Replacements in a helical minibinder against a bacterial LpdD-like domain

The binder covered a surface made of a strand near the target's N-terminus, the loop that follows it, and a helical stretch toward the C-terminus, with lysine and arginine scattered along its length. The target was a bacterial LpdD-like chaperone-like domain-containing protein, and the binder was a 77-residue minibinder with two helices. All structures and binding effects described here came from computation, not from measurement.

Target sequence: MKRFPIKISKGRFKIEGLVQEIGQDILVSIWGGTHPHIGAVGIAIPRPSLRNPKKWSATSSNFTFVGHKEDTLVKNISEKLAAQLKRNVVVTAGVHWDGMTSREIKTIRNLAQKISDQILKKILLPHR

Starting binder sequence: HMSLEEQLEIAEAIKDDLNEMYAFVMRQLDEVDEEIAKNPSDAAKKKKARLEVIDDSLDVEVDAMQDIIIDLEIILA

In the starting model, the binder's first helix ran from target K7, past the turn at G11, to R103. Its second helix lay across target I8 and K10 and continued along K114, Q118, K121 and K122. A script chose the replacements, always in the binder, and each mutant was compared with the parent, meaning the best design up to that point.

The mutant M26→L + D33→Q + D63→R + I74→L was predicted to bind far more weakly than the parent, the starting design. It could not be placed reliably on the target. Binder M26 had rested against target R103 and E104, and binder I74 against target K121 and K122. Binder D33 had formed a salt bridge with target R103, and binder D63 had paired with target K10 and K114. Putting arginine beside those lysines was a plausible cause, though it was not tested alone.

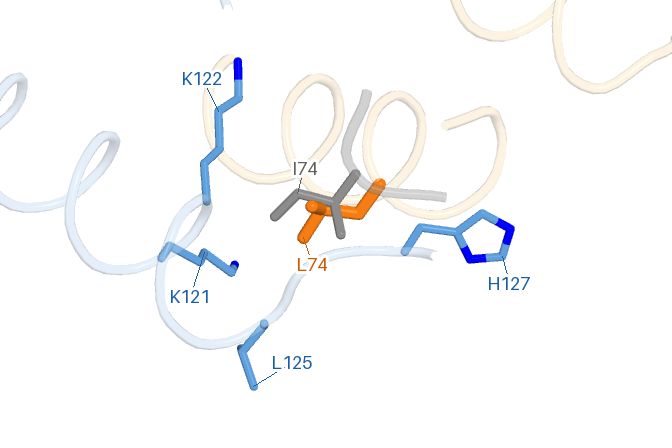
I74→L overlaid on the parent's pose near target K121, K122, L125 and H127, with the old side chain gray, the new one orange and target residues blue. The close-ups each come from a single predicted structure, whose polar contacts are dashed; the text goes by what most predictions agree on, which may be fewer bonds.

As a result of Q66→V, predicted affinity fell sharply, and the model settled on no dependable arrangement. The glutamine had lain against I8 on the target strand. Valine is nonpolar, branches close to the backbone and is less comfortable in a helix, so it may have fitted poorly beside the strand's polar backbone.

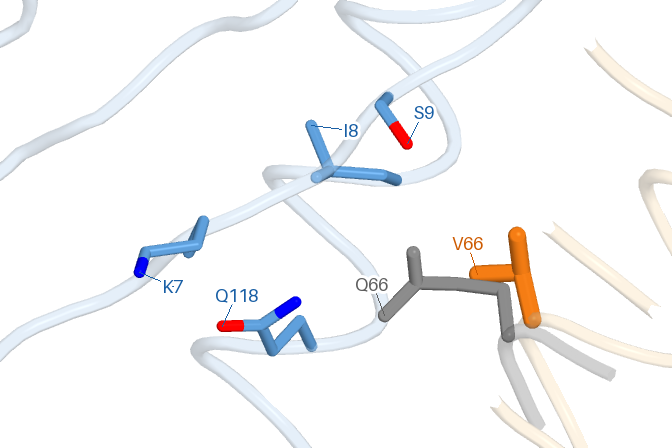
Q66→V beside target K7, I8, S9 and Q118.

With E9→R + K15→L + M26→D + D30→T, the modelled association improved, and this mutant became the parent. Binder D26 formed a salt bridge with target R103 where methionine had only leaned on it, although the acid also sat near target E104. Binder T30 hydrogen-bonded to R103, giving up the aspartate's salt bridge and contact with target T101, but also its unfavorable closeness to E104.

Binder L15 lost the lysine's hydrogen bond to target S9, and position 9 of the binder stayed out of steady contact. Elsewhere, binder Q66 gained a hydrogen bond to the S9 backbone, and binder K48 no longer crowded R103 with like charge. A better charge arrangement around that arginine may have explained the gain, but all four replacements went forward with their separate effects unknown.

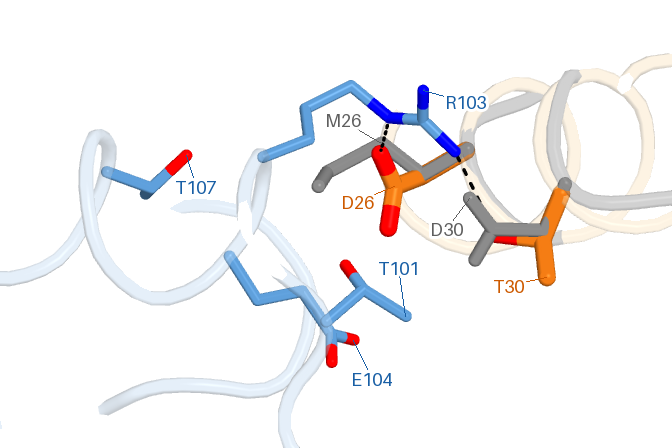
M26→D and D30→T among target T101, R103, E104 and T107.

Edited by L76→A, the binder was expected to bind about as strongly as before, and the parent was kept. The leucine had no lasting contact with the target, and the alanine only grazed target R128, so little was at stake.

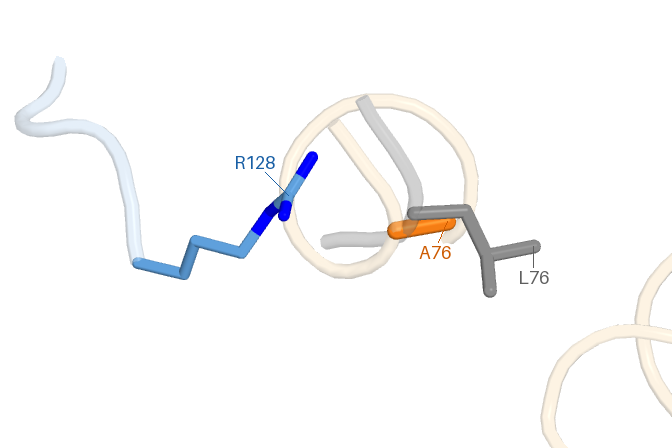
L76→A near target R128.

In simulations of the complex, the N19→I mutant was predicted to bind far less favorably than the parent and had no well-defined position. The asparagine had hydrogen-bonded to target S9 and the backbone of G11 while nestling against K10 and G11. Isoleucine is similar in size but cannot make those bonds, which suggested that this turn needed a polar partner.

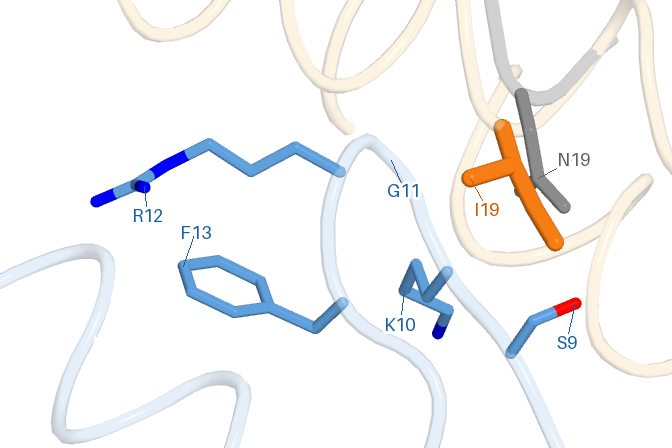
N19→I overlaid on the parent's pose, with target S9, K10, G11, R12 and F13.

For L29→F + D71→Y + E73→Y + I75→F, computed binding was much weaker than the parent's. Binder F29 still lay against target R103, and binder F75 made a backbone hydrogen bond to target R128. The tyrosines, however, gave up the salt bridges from binder D71 and E73 to target K121 and K122. Binder T30 and D33 also let go of R103, which paired with binder D55, and binder A23 left target G11. The aromatic rings apparently could not make up for the lost polar pairings.

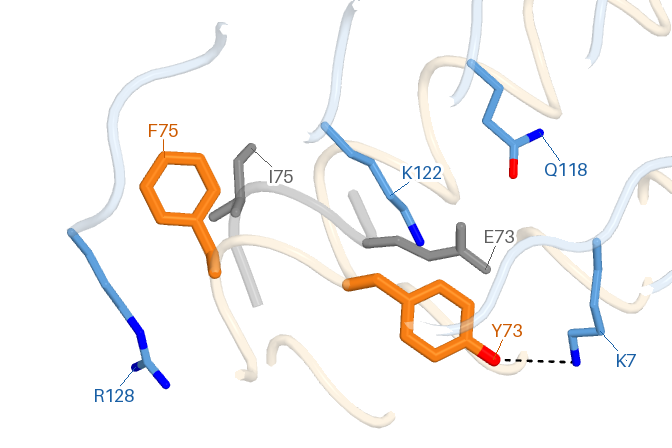
E73→Y and I75→F with target K7, Q118, K122 and R128.

N19→Y brought a steep drop in predicted affinity, again without a trustworthy model of the complex. Tyrosine can hydrogen-bond, but its hydroxyl sits at the far end of a large ring. It probably could not reproduce the short amide's close fit against target S9 and G11.

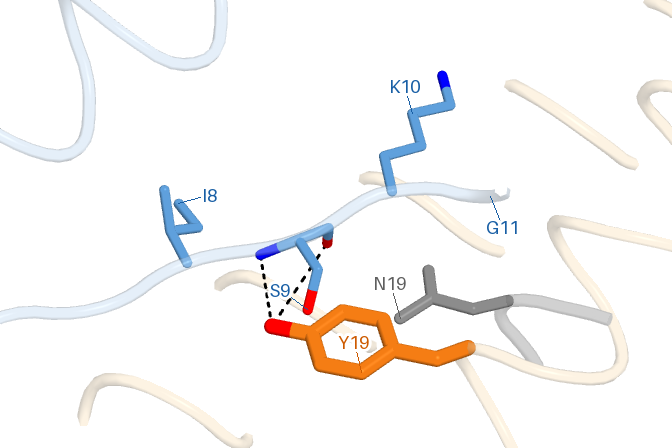
N19→Y beside target I8, S9, K10 and G11.

With L29→W + T30→L + Q66→S + D67→E, the association seemed to hold in the model, and the parent stayed. Binder W29 kept contact with target R103, while binder L30 traded the hydrogen bond to R103 for contact with target T101. Binder E67 reached a salt bridge with target K121, and R103 exchanged binder D33 for D55 as a partner. Binder S66 only brushed target I8 and S9. Gains may have offset losses, and at least in this company a small polar residue could stand in for Q66.

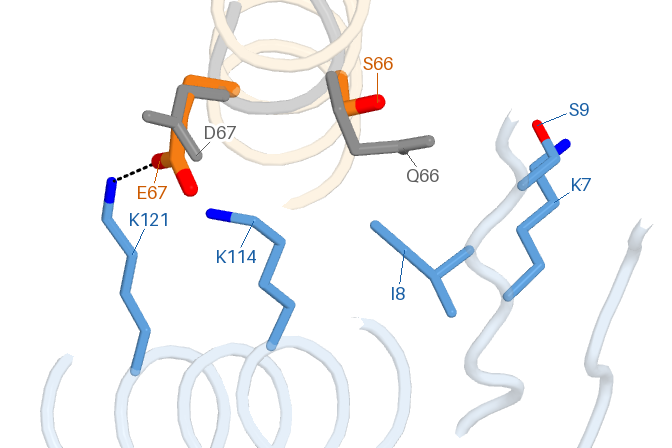
Q66→S and D67→E with target K7, I8, S9, K114 and K121.

Given L15→M + L29→I + D33→A + L76→F, the binder was predicted to bind less strongly. Binder positions 15 and 76 remained at or beyond the edge of the interface. The clearer change was at target R103, which lost its contact with binder residue 29, its salt bridge with residue 33 and its hydrogen bond with T30. No new partner appeared for the arginine, which likely accounted for the decline.

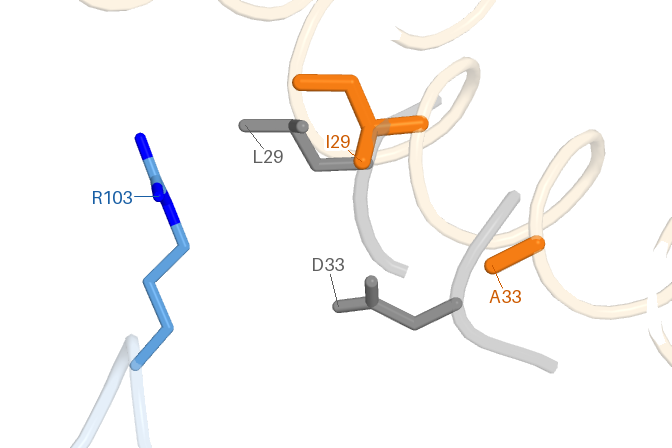
L29→I and D33→A around target R103.

The Y22→T mutant was predicted to bind the target less favorably than the parent did. Threonine still touched target K10 and G11, as tyrosine had. However, binder D63 lost its salt bridge to K10, and binder D59 lay closer against that lysine. The large ring may have helped hold K10 in place for its acidic partners.

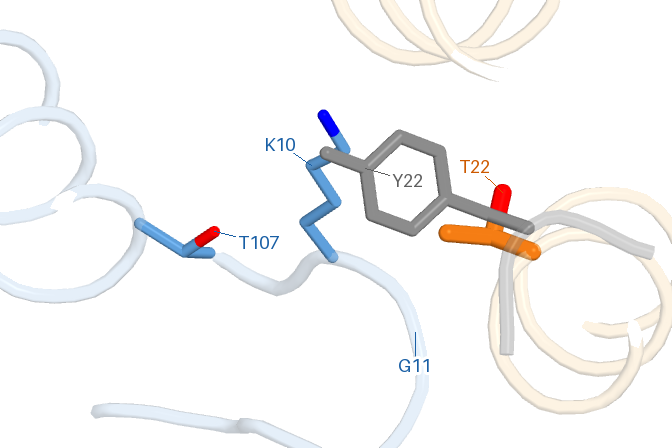
Y22→T with target K10, G11 and T107.

The A77→L mutant's predicted binding was on par with the parent's, and it was not carried forward. The binder's terminal residue exchanged a backbone hydrogen bond to target R128 for contact with target M1. Both partners are chain ends, whose likely mobility would make either contact worth little.

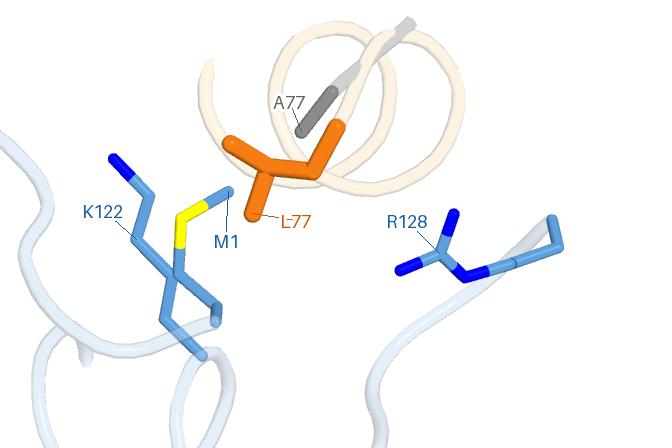
A77→L near target M1, K122 and R128.

As a result of D63→L, computed affinity decreased greatly. Leucine still rested against target K114 but could not form the aspartate's salt bridges with K10 and K114, and farther away binder T30 lost its hydrogen bond to target R103. Since this replacement came alone, it was good evidence that the site between these lysines favored negative charge over a similarly sized nonpolar group.

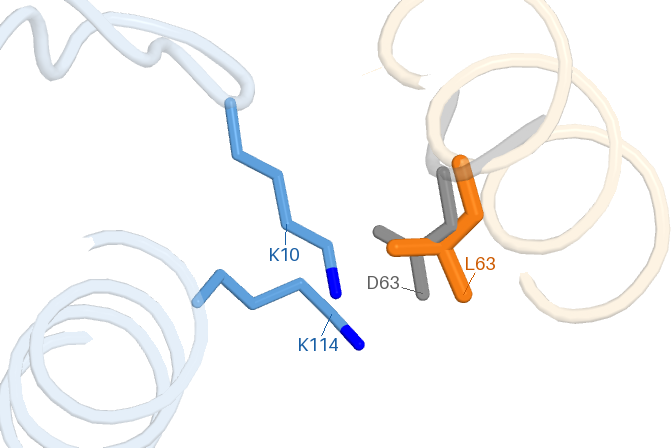
D63→L between target K10 and K114.

With L15→V + I74→V + L76→E + A77→E, the predicted association deteriorated. Binder V74 kept contact with target K121 but no longer reached K122, and binder V15 remained marginal at target S9. Binder E76 skimmed target H127, while binder E77 lay against that histidine and hydrogen-bonded to it through the backbone. Thinner coverage of the target helix may have outweighed these terminal contacts, though no replacement was isolated.

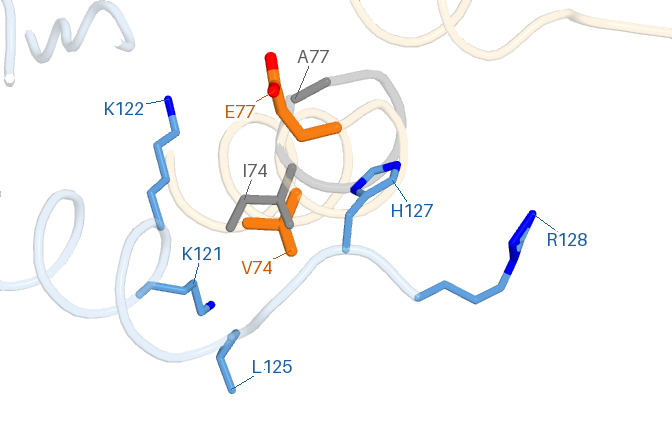
I74→V and A77→E with target K121, K122, L125, H127 and R128.

Edited by D55→F, the binder was expected to bind more strongly, and this mutant became the parent. The aspartate had made no steady contact in the previous parent, whereas phenylalanine lay against target R103. An aromatic face can cover an arginine's aliphatic stem or attract its flat, charged tip. With binder D26 and D33 already supplying negative charge, a ring probably offered more here than another acid.

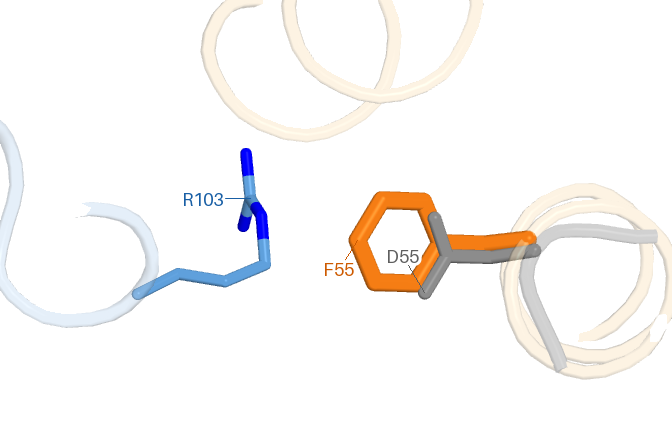
D55→F beside target R103.

In simulations, N19→L + L29→Y + D59→E + V62→D was predicted to bind much less favorably than the new parent, and its placement was uncertain. The replacements removed the amide bonded to target S9 and G11, enlarged a residue touching target R103, lengthened an acid paired with target K10, and put a charge where valine had leaned on K10. Given the earlier results at binder position 19, losing the asparagine could have been enough, so the other replacements could not be judged.

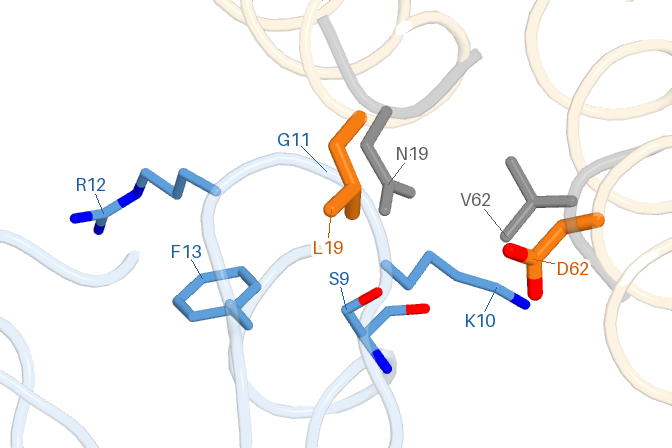
N19→L and V62→D overlaid on the parent's pose, with target S9, K10, G11, R12 and F13.

For I75→Y, modelled binding was level with that of the parent, which was retained. Isoleucine had scarcely met target R128, and the mutant made a backbone hydrogen bond to it. That bond did not call for a ring, and the side chain seemed to matter little.

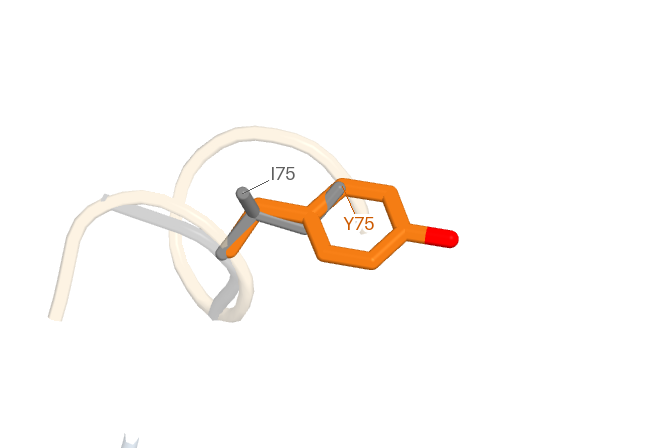
I75→Y, with no target residue close enough to be drawn.

Following D26→V + I70→T + E73→R + I74→E, predicted affinity fell a long way. Binder V26 touched target E104 but lost the bonds to R103. That arginine also parted from binder T30 and F55 and ended up near binder K48 and E52. Binder R73 abandoned the salt bridge with target K122 and brought like charge to target K7, bonding to its backbone while K7 lost its pairing with binder E12.

Binder E74 gave up the nonpolar contact with target K121, K122 and L125, making only a backbone hydrogen bond to H127. Binder T70 added a hydrogen bond to target Q118, apparently too little to offset disruption at both ends of the interface.

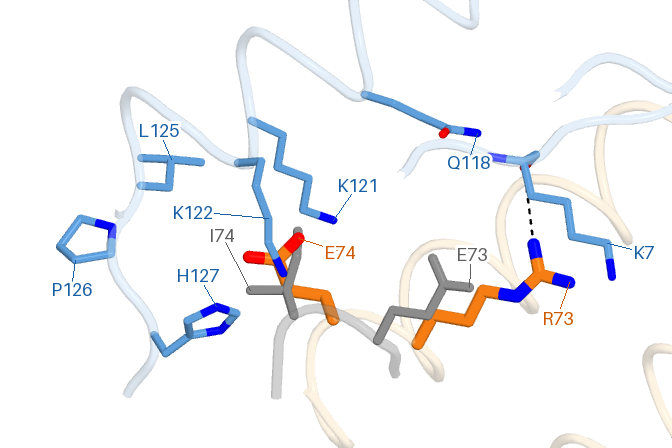
I74→E and E73→R with target K7, Q118, K121, K122, L125, P126 and H127.

With L76→I, the computed association appeared unchanged, and the parent stood. Neither side chain made steady contact with the target, in keeping with the neutral result for alanine here.

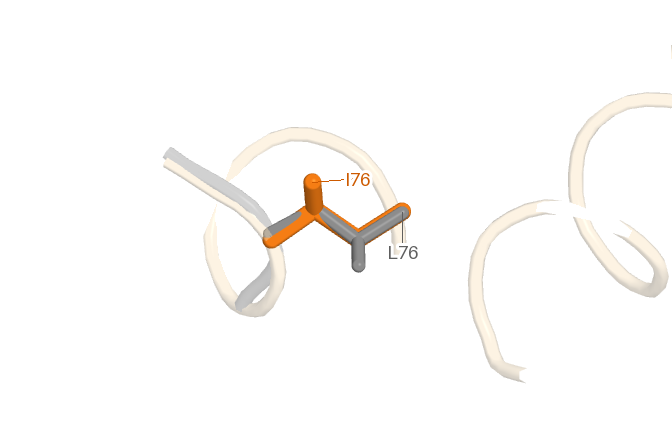
L76→I, with no target residue near enough to be shown.

Carrying D26→N + D63→A + I74→R + A77→L, the binder was predicted to bind far less strongly. Binder N26 hydrogen-bonded to target R103 and E104 but could not form a salt bridge, and binder A63 lost the pairing with target K10. Binder R74 still touched target K121 and L125, bonding to the latter's backbone, but left K122, and binder D71 lost its salt bridge to K121. Binder L77 stayed peripheral. Removing acids and adding a base probably suited this positive surface poorly, consistent with the earlier result for D63→L.

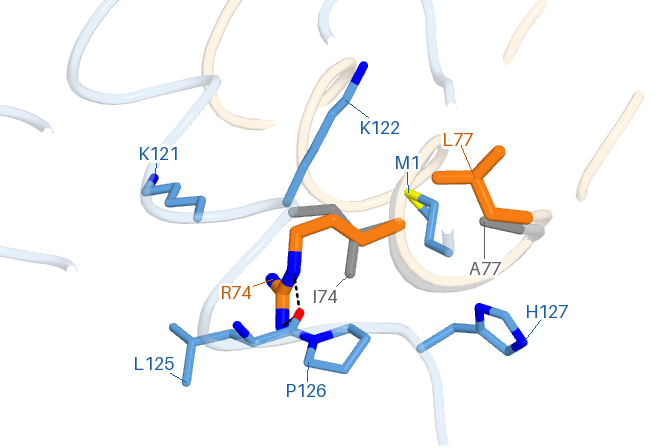
I74→R and A77→L with target M1, K121, K122, L125, P126 and H127.

The best design overall carried E9→R + K15→L + M26→D + D30→T + D55→F. It was predicted to bind far better than the starting design, with a confidently modelled interface.

Final binder sequence: HMSLEEQLRIAEAILDDLNEMYAFVDRQLTEVDEEIAKNPSDAAKKKKARLEVIFDSLDVEVDAMQDIIIDLEIILA

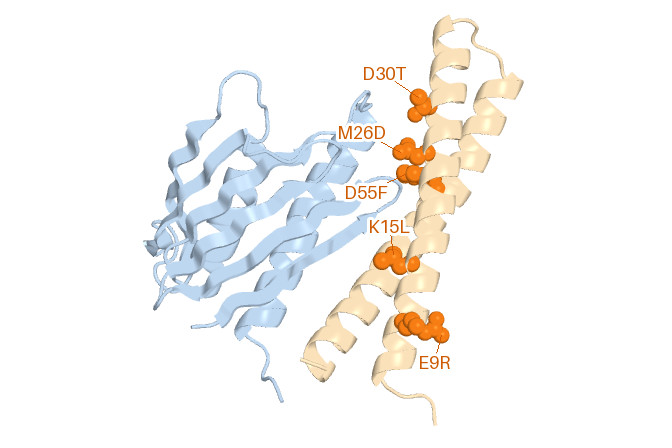
The whole final complex, with the target pale blue, the binder pale orange and side chains that differ from the start as orange spheres.

The predictions favored a binder that met the target's S9 to G11 turn with a short amide at position 19 and a large ring at 22. They favored glutamine at binder position 66 against the target strand, where serine was tolerated in combination and valine was not. Acids suited the target's lysines, most clearly binder D63 near K10 and K114. Binder E12, D59, D71 and E73 made similar pairings with K7, K10, K121 and K122, but were never tested singly.

Target R103 was best served in the models by a mixed surround of binder D26 and D33 for charge, T30 for hydrogen bonding, and L29 and F55 for nonpolar cover, with only F55 shown to help by itself. Isoleucine at binder position 74 covered target K121, K122 and L125, and every alternative appeared in a combined mutant predicted to be weaker. The predictions argued against nonpolar or bulky residues at 19, removing the acid at 63, and adding positive charge opposite the target's lysines. Single replacements at binder positions 75 to 77 made little predicted difference.